Optimizing a nanobody against a YpoC family protein, step by step

The starting design is a 122-residue nanobody (VHH) posed against a YpoC family protein from Bacillales. All structures and outcomes here are computed, not measured, so treat each effect as a likely but unverified prediction.

Target, YpoC family protein: MIAVNKQLISQIAVDDWYAKWDKLSSQIHEAHATRNGQAGQFMLEGIAHFIDFLCKASEIERYDAQQSYELLPLNSGERLAFVQGNPAQYASYRQLDELYKETKKRCARLRI

Starting nanobody: QVQLQESGGGSVQAGGSLKLSCAASGRTFSDLIIGWFRQAPGQDREFVATILPDGSTFYADSVKGRFTISRDNAKNTGYLQMNSLKPEDTAVYYCAAITLVWSRGSPPRVYWGQGTQVTVSS

A model of the two together, with the target as the first chain:
Amino acid sequence: MIAVNKQLISQIAVDDWYAKWDKLSSQIHEAHATRNGQAGQFMLEGIAHFIDFLCKASEIERYDAQQSYELLPLNSGERLAFVQGNPAQYASYRQLDELYKETKKRCARLRI
Amino acid sequence: QVQLQESGGGSVQAGGSLKLSCAASGRTFSDLIIGWFRQAPGQDREFVATILPDGSTFYADSVKGRFTISRDNAKNTGYLQMNSLKPEDTAVYYCAAITLVWSRGSPPRVYWGQGTQVTVSS
């Protein structure tokens, strides 16, 4: 299991990270609601931003779906693979949103 | 940095075939998620297909059974084989890549190619 560096998951760092997802998730929700076709491209940005945070906070250079990470929720490898393959599906948006929310909560628990 | 260049676009009659290529330079290609999107005039880009580093493939419902995404890591190139083309497939096709690798000064991010035109006439 790859450990998280607790100094890199401060409330400020996590809130700054999550704020970009809040903006992206609003855009993705609107794209699905109006069926404008943009959901997939915003989802790619959200996925990259999620992996960027994982790599920074765990001090790693490469995400590996077969690897276990202290930072990530249960079954994250399978959940991320589904999202990565199906970025334009509403179910993928819901899954990525859950991953973001669960990871934020997990960061709060790991800080103490 | 990753640079992507699409090629293989052109004009074909309905029922025809085209094979698009997406050449990548910069980072290790085998670590990239490769995707194809398309944009018809007056519309936003829509998802077509993805291939993950492990070779898993995924397709939009509108192209399943007709399009095949593939990759050749030795040539740093992704491909989209498009068969049984319809006029509705007319669009600019864009290659996209997501890096799964964070290197100094180059975080995971999305890269886009310049696009290649595909025109399918009835």
């Amino acid at each position: 299991m790859i450990a998280v560096n607790k100094q890199l998951i401060s409330q400020i760092a996590v809130d700054d990270w999550y704020a970009k997802w809040d903006k992206l998730s609003s855009q993705i929700h609107e794209a699905h609601a109006t069926r404008n076709g943009q959901a997939g491209q915003f989802m790619l940005e959200g996925i990259a931003h999620f992996i960027d945070f994982l790599c920074k906070a765990s001090e790693i250079e490469r995400y590996d779906a077969q690897q276990s990470y202290e930072l990530l929720p249960l079954n994250s490898g399978e959940r991320l693979a589904f999202v990565q393959g199906n970025p334009a599906q509403y179910a993928s948006y819901r899954q990525l949103d859950e991953l973001y929310k669960e990871t934020k909560k997990r960061c709060a628990r790991l800080r103490i | 940095q990753v640079q992507l260049q699409e090629s293989g676009g052109g004009s074909v009659q309905a029922g025809g075939s085209l094979k698009l290529s997406c050449a990548a330079s910069g980072r290790t290609f085998s670590d990239l998620i490769i995707g194809w999107f398309r944009q018809a005039p007056g519309q936003d880009r829509e998802f077509v297909a993805t291939i993950l580093p492990d070779g898993s493939t995924f397709y939009a419902d509108s192209v399943k059974g007709r399009f095949t995404i593939s990759r050749d890591n030795a040539k740093n190139t992704g491909y989209l084989q498009m068969n049984s083309l319809k006029p509705e497939d007319t669009a600019v096709y864009y290659c996209a890549a997501i890096t799964l690798v964070w290197s100094r000064g180059s975080p995971p991010r999305v890269y886009w190619g310049q696009g290649t035109q595909v025109t399918v006439s009835s």

Numbering simply runs along each chain, so the nanobody positions don't follow an antibody numbering scheme. In the modelled complex, the binder sits mostly on helical parts of the target, with contacts to nearby loops. CDR3 does much of the work. I98 lies against L44, I47 and A48 of the target, P108 against I51 and D52, and V110 against L44 and E45. W102 touches C55, hydrogen-bonds to D52, and pairs backbone to backbone with E61, while L100 does the same with Y63 and V101 rests on R62. From CDR1, D31 forms a salt bridge with R62 and I33 touches Q84. From CDR2, L52 covers A81 and Q84, while T50 and F58 both meet G85. Framework residues join in too: F37 on G40 and L44, D44 on N36 and Q38, F47 on P87 and A88, and W112 on Q41 and L44.

Each step below is compared with the parent sequence, meaning the best design so far.

The first step combines two CDR2 substitutions, T to G at position 50 and F to T at position 58. In the parent sequence, the T50 side chain hydrogen-bonds to the backbone of target residue G85, and F58 packs against that same glycine. With both substitutions, the predicted association of this binder with the target seems to deteriorate sharply, so the parent sequence stays. The model no longer settles on a trustworthy placement, so there are no new contacts to read. Glycine has no side chain to make the hydrogen bond and threonine offers less greasy surface than phenylalanine, which may be why, but the pair can't be split into separate contributions.

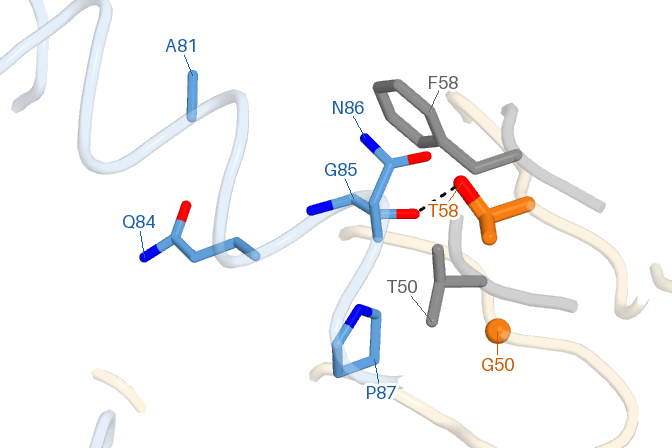
Close-up of T50G and F58T, with the old side chains in gray, the new ones in orange and target residues A81, Q84, G85, N86 and P87 in blue. Here and below, any dashes link polar atoms that lie close in one sampled model; the discussion ignores those that don't recur across predictions.

Next comes I to T at position 98, in CDR3. I98 sits against L44, I47 and A48, a greasy patch on the target's helices. Predicted binding to the target is what is examined for the I98T variant, and the result is a large loss relative to the parent sequence, which is kept. Again the model gives no dependable pose. Threonine is smaller and more polar than isoleucine, so it is probably a poorer partner for that patch.

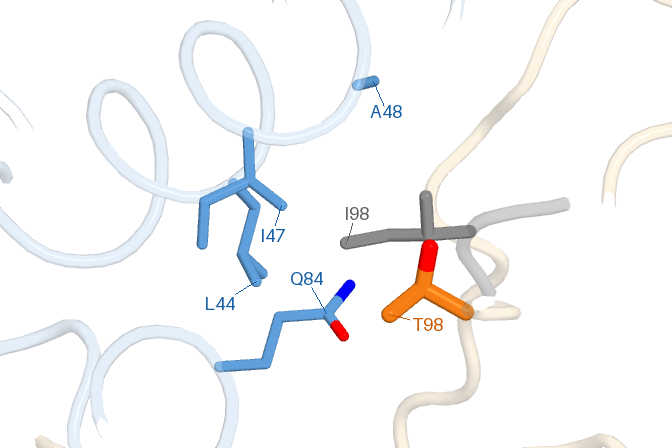
Close-up of I98T beside target residues L44, I47, A48 and Q84.

The following step is L to Y at position 52, in CDR2. L52 packs on A81 and Q84 of the target. Per the model, L52Y probably impairs recognition of the target badly, and the parent sequence is unchanged. No reliable arrangement of the two proteins emerges. Tyrosine is bulkier than leucine and carries a hydroxyl, so a plausible inference is that it doesn't suit the space leucine fills.

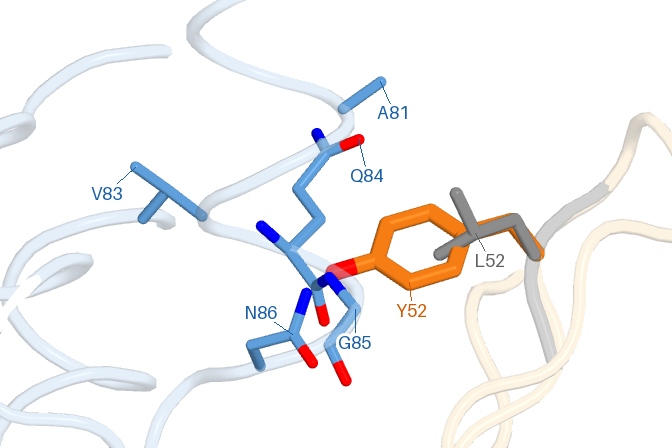
Close-up of L52Y, laid onto the earlier design's pose, with target residues A81, V83, Q84, G85 and N86.

Two substitutions arrive together in this step: I to V at position 33 in CDR1, and W to Y at position 102 in CDR3. I33 packs on Q84. W102 hydrogen-bonds to D52, packs on C55 and pairs through its backbone with E61. The predicted affinity conferred by I33V plus W102Y exceeds that of the parent sequence, so both are carried forward. V33 now makes only slight contact with Q84. Y102 reaches C55, K56 and E61 and keeps the backbone pairing with E61, though the hydrogen bond to D52 is absent. The broader contact of Y102 may help, but this step alone can't say which substitution earns the gain.

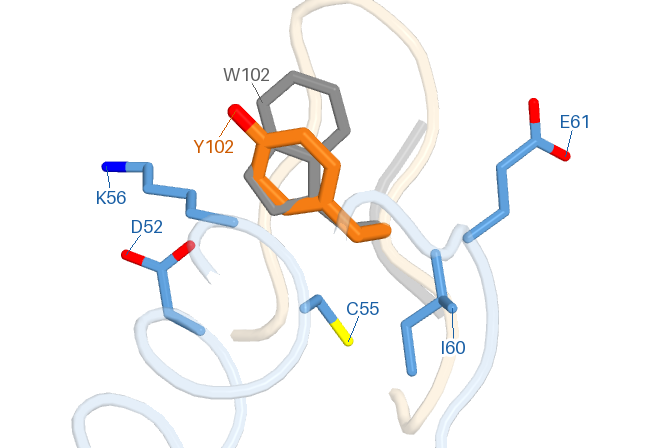
Close-up of W102Y with target residues D52, C55, K56, I60 and E61.

Another pair follows: F to T at position 58 in CDR2, and R to I at position 109 in CDR3. F58 packs on G85 and N86 of the target, while R109 only grazes A48. With F58T and R109I, the association of this binder with the target is predicted to deteriorate sharply, and neither is kept. The pose becomes too uncertain to interpret. The smaller, more polar threonine probably gives up useful packing at 58, but R109I changes at the same time, so the blame can't be assigned.

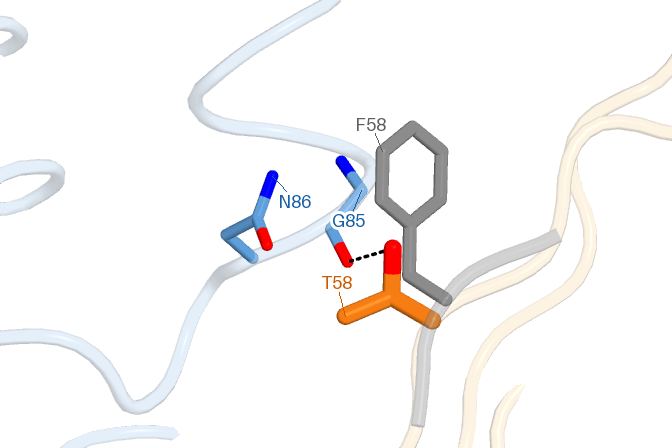
Close-up of F58T with target residues G85 and N86.

Position 98 returns with I to F. I98 still lies on L44, I47 and A48. Predicted binding to the target is what is examined for the I98F variant, and the result is a large loss relative to the parent sequence, which stands. This time there are contacts to read: F98 touches L44, I47 and Q84 but no longer A48. Elsewhere, P108 loses its contact with I51 and W112 loses L44. Phenylalanine is greasy enough, so its larger size is the likelier problem, perhaps disturbing neighboring contacts.

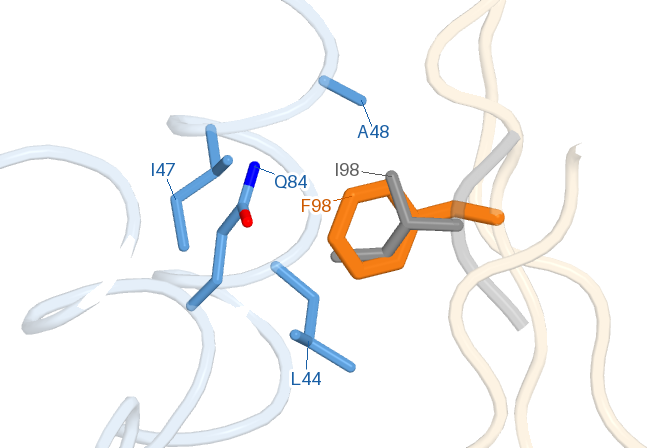
Close-up of I98F with target residues L44, I47, A48 and Q84.

Now L to E at position 52. As before, L52 covers A81 and Q84. Per the model, L52E probably impairs recognition of the target severely, so leucine remains. No pose comes out with any certainty. Glutamate swaps a greasy side chain for a negatively charged one, which is likely a poor match for a contact that includes A81.

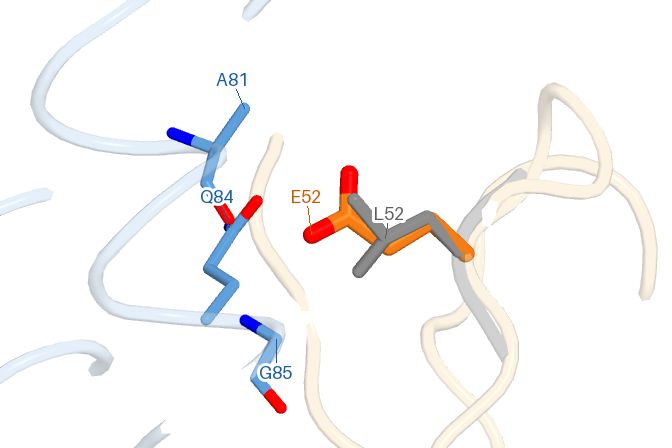
Close-up of L52E, laid onto the earlier design's pose, with target residues A81, Q84 and G85.

The next substitution is I to K at position 98, facing the same L44, I47 and A48 patch. The predicted affinity conferred by I98K trails far behind that of the parent sequence, and the substitution is dropped. The model can't place this variant dependably. Burying lysine's positive charge against greasy residues is costly, which probably explains the result.

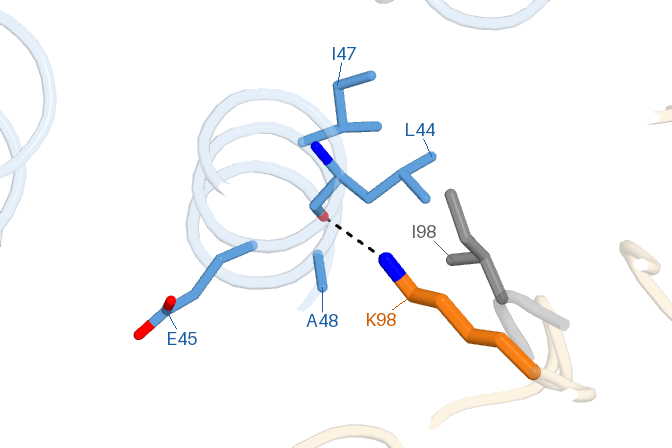
Close-up of I98K with target residues L44, E45, I47 and A48.

Position 98 comes up once more, this time with I to L. The isoleucine being replaced touches L44, I47 and A48. With I98L, the predicted association of this binder with the target seems to improve, and leucine joins the parent sequence. L98 keeps I47 and A48 but loses L44, and W112 also loses its contact with L44. Leucine preserves the size and greasiness of isoleucine, which fits its being tolerated, but the contacts listed don't explain why it should be better.

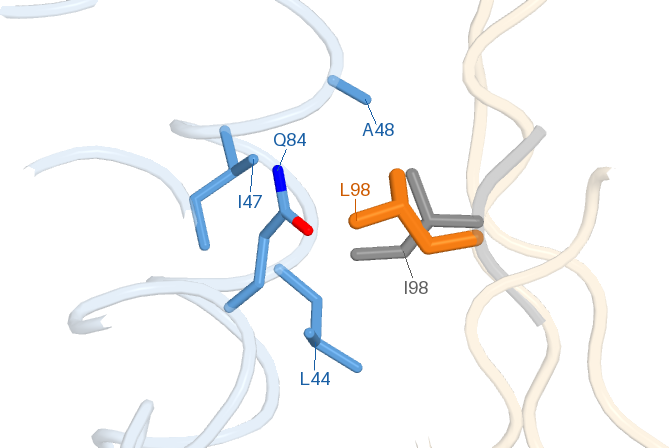
Close-up of I98L with target residues L44, I47, A48 and Q84.

This step is V to H at position 101, in CDR3. V101 packs on R62 of the target. Predicted binding to the target is what is examined for the V101H variant, and the result is a gain over the parent sequence, so histidine is carried forward. H101 still packs on R62. Nearby, L100 gains a contact with I51 while Y102 loses one with D52. Histidine's aromatic ring may be a better partner for arginine than valine's small side chain, though the contact changes are too mixed to settle it.

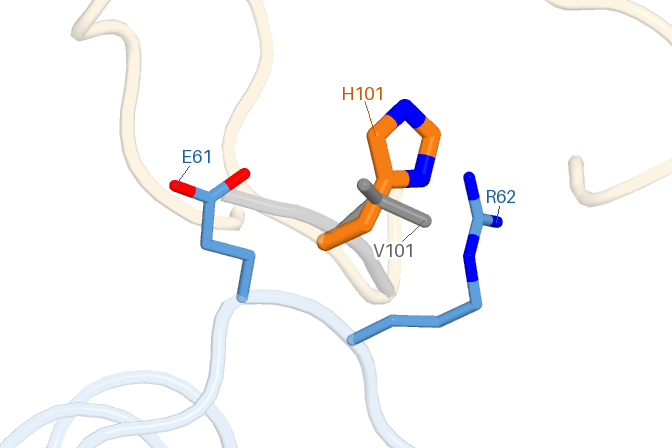
Close-up of V101H with target residues E61 and R62.

Next is P to A at position 108, in CDR3. P108 packs on A48, I51 and D52. Per the model, P108A probably impairs recognition of the target, and proline stays. A108 keeps I51 and D52, loses A48, and gains a hydrogen bond from its own backbone to D52. V33 gains packing on Q84, but F37 loses Q41, T50 loses P87 and L100 loses I51. Alanine is smaller than proline, so the lost packing probably outweighs the new hydrogen bond.

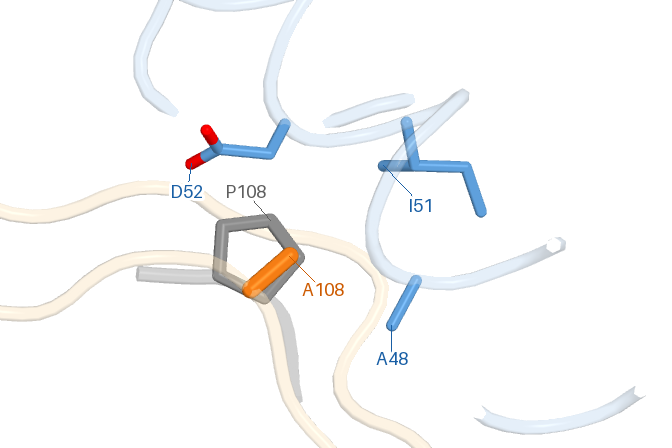
Close-up of P108A with target residues A48, I51 and D52.

Then T to H at position 28, in CDR1. T28 has no steady contact with the target. The predicted affinity conferred by T28H roughly equals that of the parent sequence, which is left as it was. H28 makes no steady contact either, which is consistent with so small an effect.

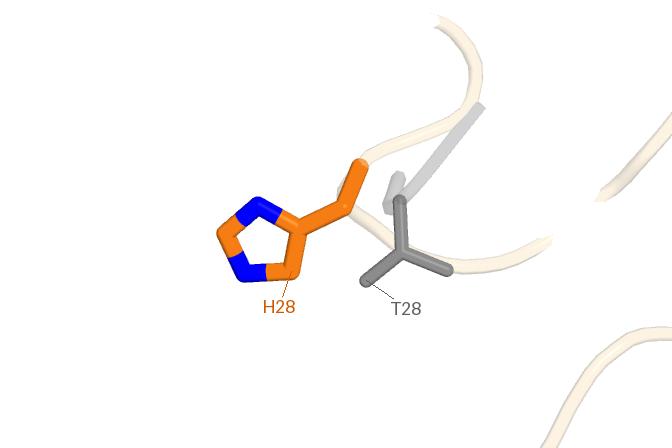
Close-up of T28H, where no target residue is close enough to be drawn.

The next substitution is S to Y at position 103, in CDR3. S103 has no steady contact with the target, although its neighbor Y102 does. With S103Y, the association of this binder with the target is predicted to improve, and tyrosine is carried forward. Y103 doesn't touch the target steadily. Y102 regains packing on D52, while T50 loses P87. Any benefit is therefore probably indirect, and the contacts don't show how it arises.

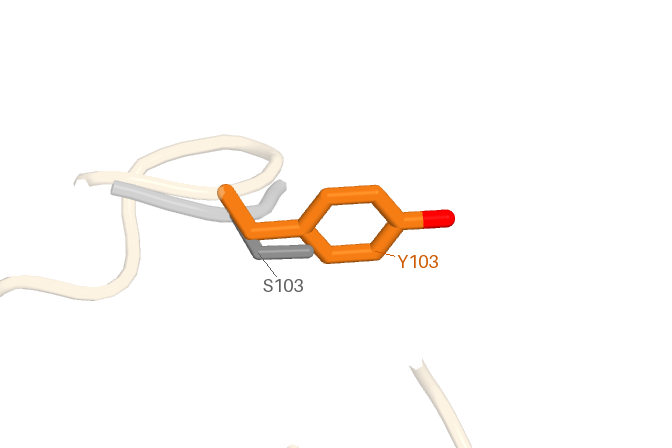
Close-up of S103Y, where no target residue is close enough to be drawn.

Here V to I at position 33 restores the original CDR1 residue in the current background. V33 only brushes Q84. Predicted binding to the target is what is examined for the V33I variant, and the result is a loss relative to the parent sequence, so valine stays. I33 does pack more fully on Q84, but L52 loses its contact with A81. The larger isoleucine may gain its own contact at its neighbor's expense.

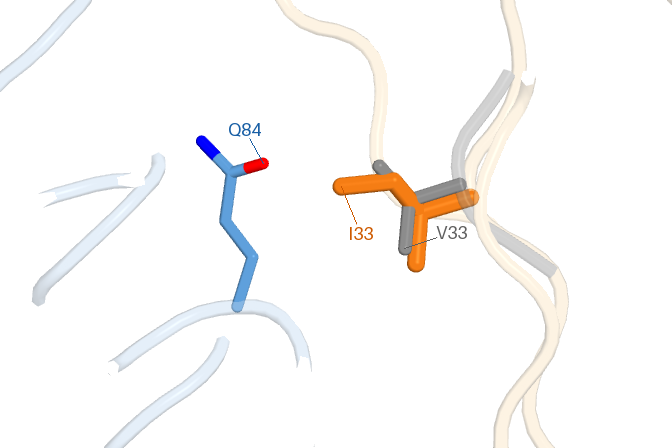
Close-up of V33I with target residue Q84.

Position 52 is revisited with L to V. L52 packs on A81 and Q84. Per the model, L52V probably impairs recognition of the target, and leucine is retained. V52 keeps Q84 but loses A81. V33 gains packing on Q84 and T50 on P87, evidently without making up the difference. Valine is greasy but shorter than leucine, so reach is the likely shortfall.

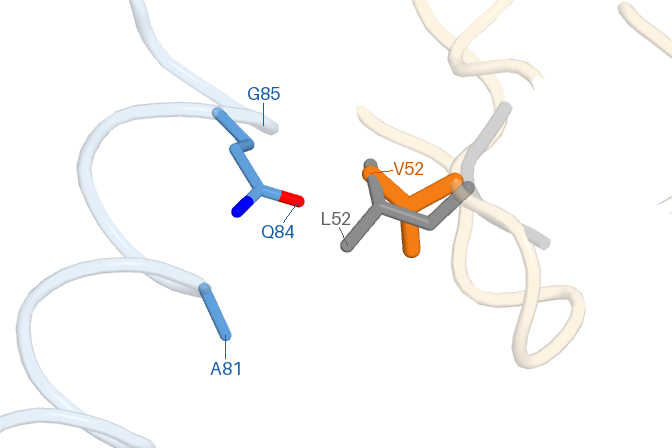
Close-up of L52V with target residues A81, Q84 and G85.

This step is A to Y at position 96, which the model places at the edge of CDR3's contact with the target. A96 barely meets L44. The predicted affinity conferred by A96Y is about equal to that of the parent sequence, so alanine remains. Y96 does pack on L44, W112 also gains L44, and D44 gains G37. Against that, F37 loses Q41, and T50 trades its hydrogen bond to the G85 backbone for packing on G85. Gains and losses may roughly cancel.

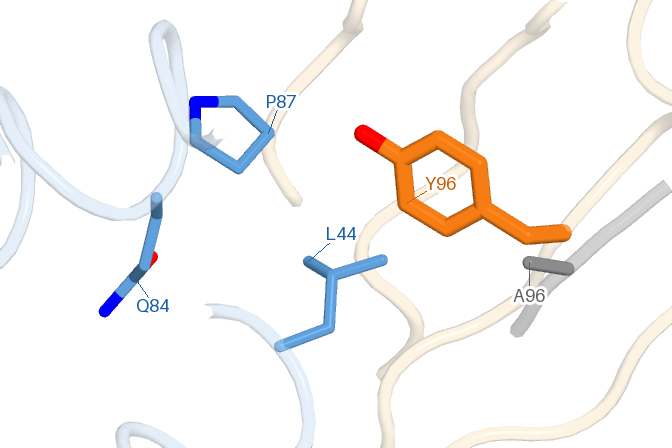
Close-up of A96Y with target residues L44, Q84 and P87.

The best design overall therefore carries I33V, I98L, V101H, W102Y and S103Y, and is predicted to bind far better than the starting nanobody.

Best design: QVQLQESGGGSVQAGGSLKLSCAASGRTFSDLVIGWFRQAPGQDREFVATILPDGSTFYADSVKGRFTISRDNAKNTGYLQMNSLKPEDTAVYYCAALTLHYYRGSPPRVYWGQGTQVTVSS

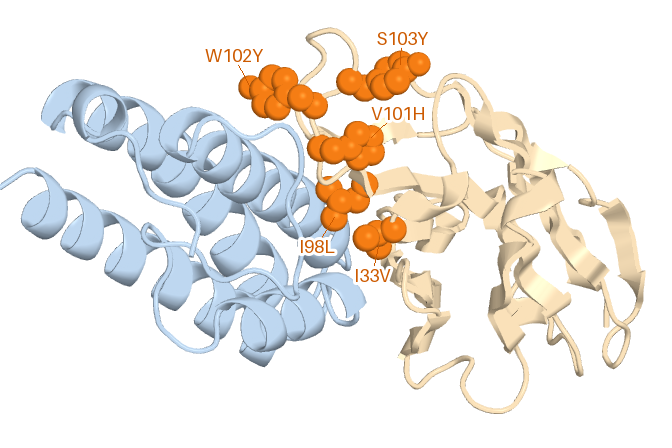
The whole final complex, with the target in pale blue, the binder in pale orange and the side chains that differ from the start as orange spheres.

What does this target want from a binder? The predictions favor a greasy, mid-sized side chain at position 98, against I47 and A48. Leucine does best, isoleucine is acceptable, and threonine, lysine and phenylalanine are all strongly disfavored. Position 52 wants leucine over A81 and Q84: valine falls short, and tyrosine or glutamate costs far more. Proline at 108 is favored over alanine, against A48, I51 and D52.

At 101, histidine is preferred to valine beside R62. At 33, valine beats isoleucine in the later background, so more contact with Q84 isn't automatically better. Tyrosine at 102 covers D52, C55, K56 and E61 in the final model, but it was only tried alongside I33V, so its own share is unproven. Tyrosine at 103 appears to help without touching the target. Keeping F58 on G85 looks prudent, though both losses there involved a second substitution. T50 is likewise untested alone. The D31 salt bridge with R62 and the framework contacts from F37, D44, F47 and W112 persist in the final model, but none was tested directly. Above all, avoid charge at 52 and 98, and don't judge a substitution by its contact count alone.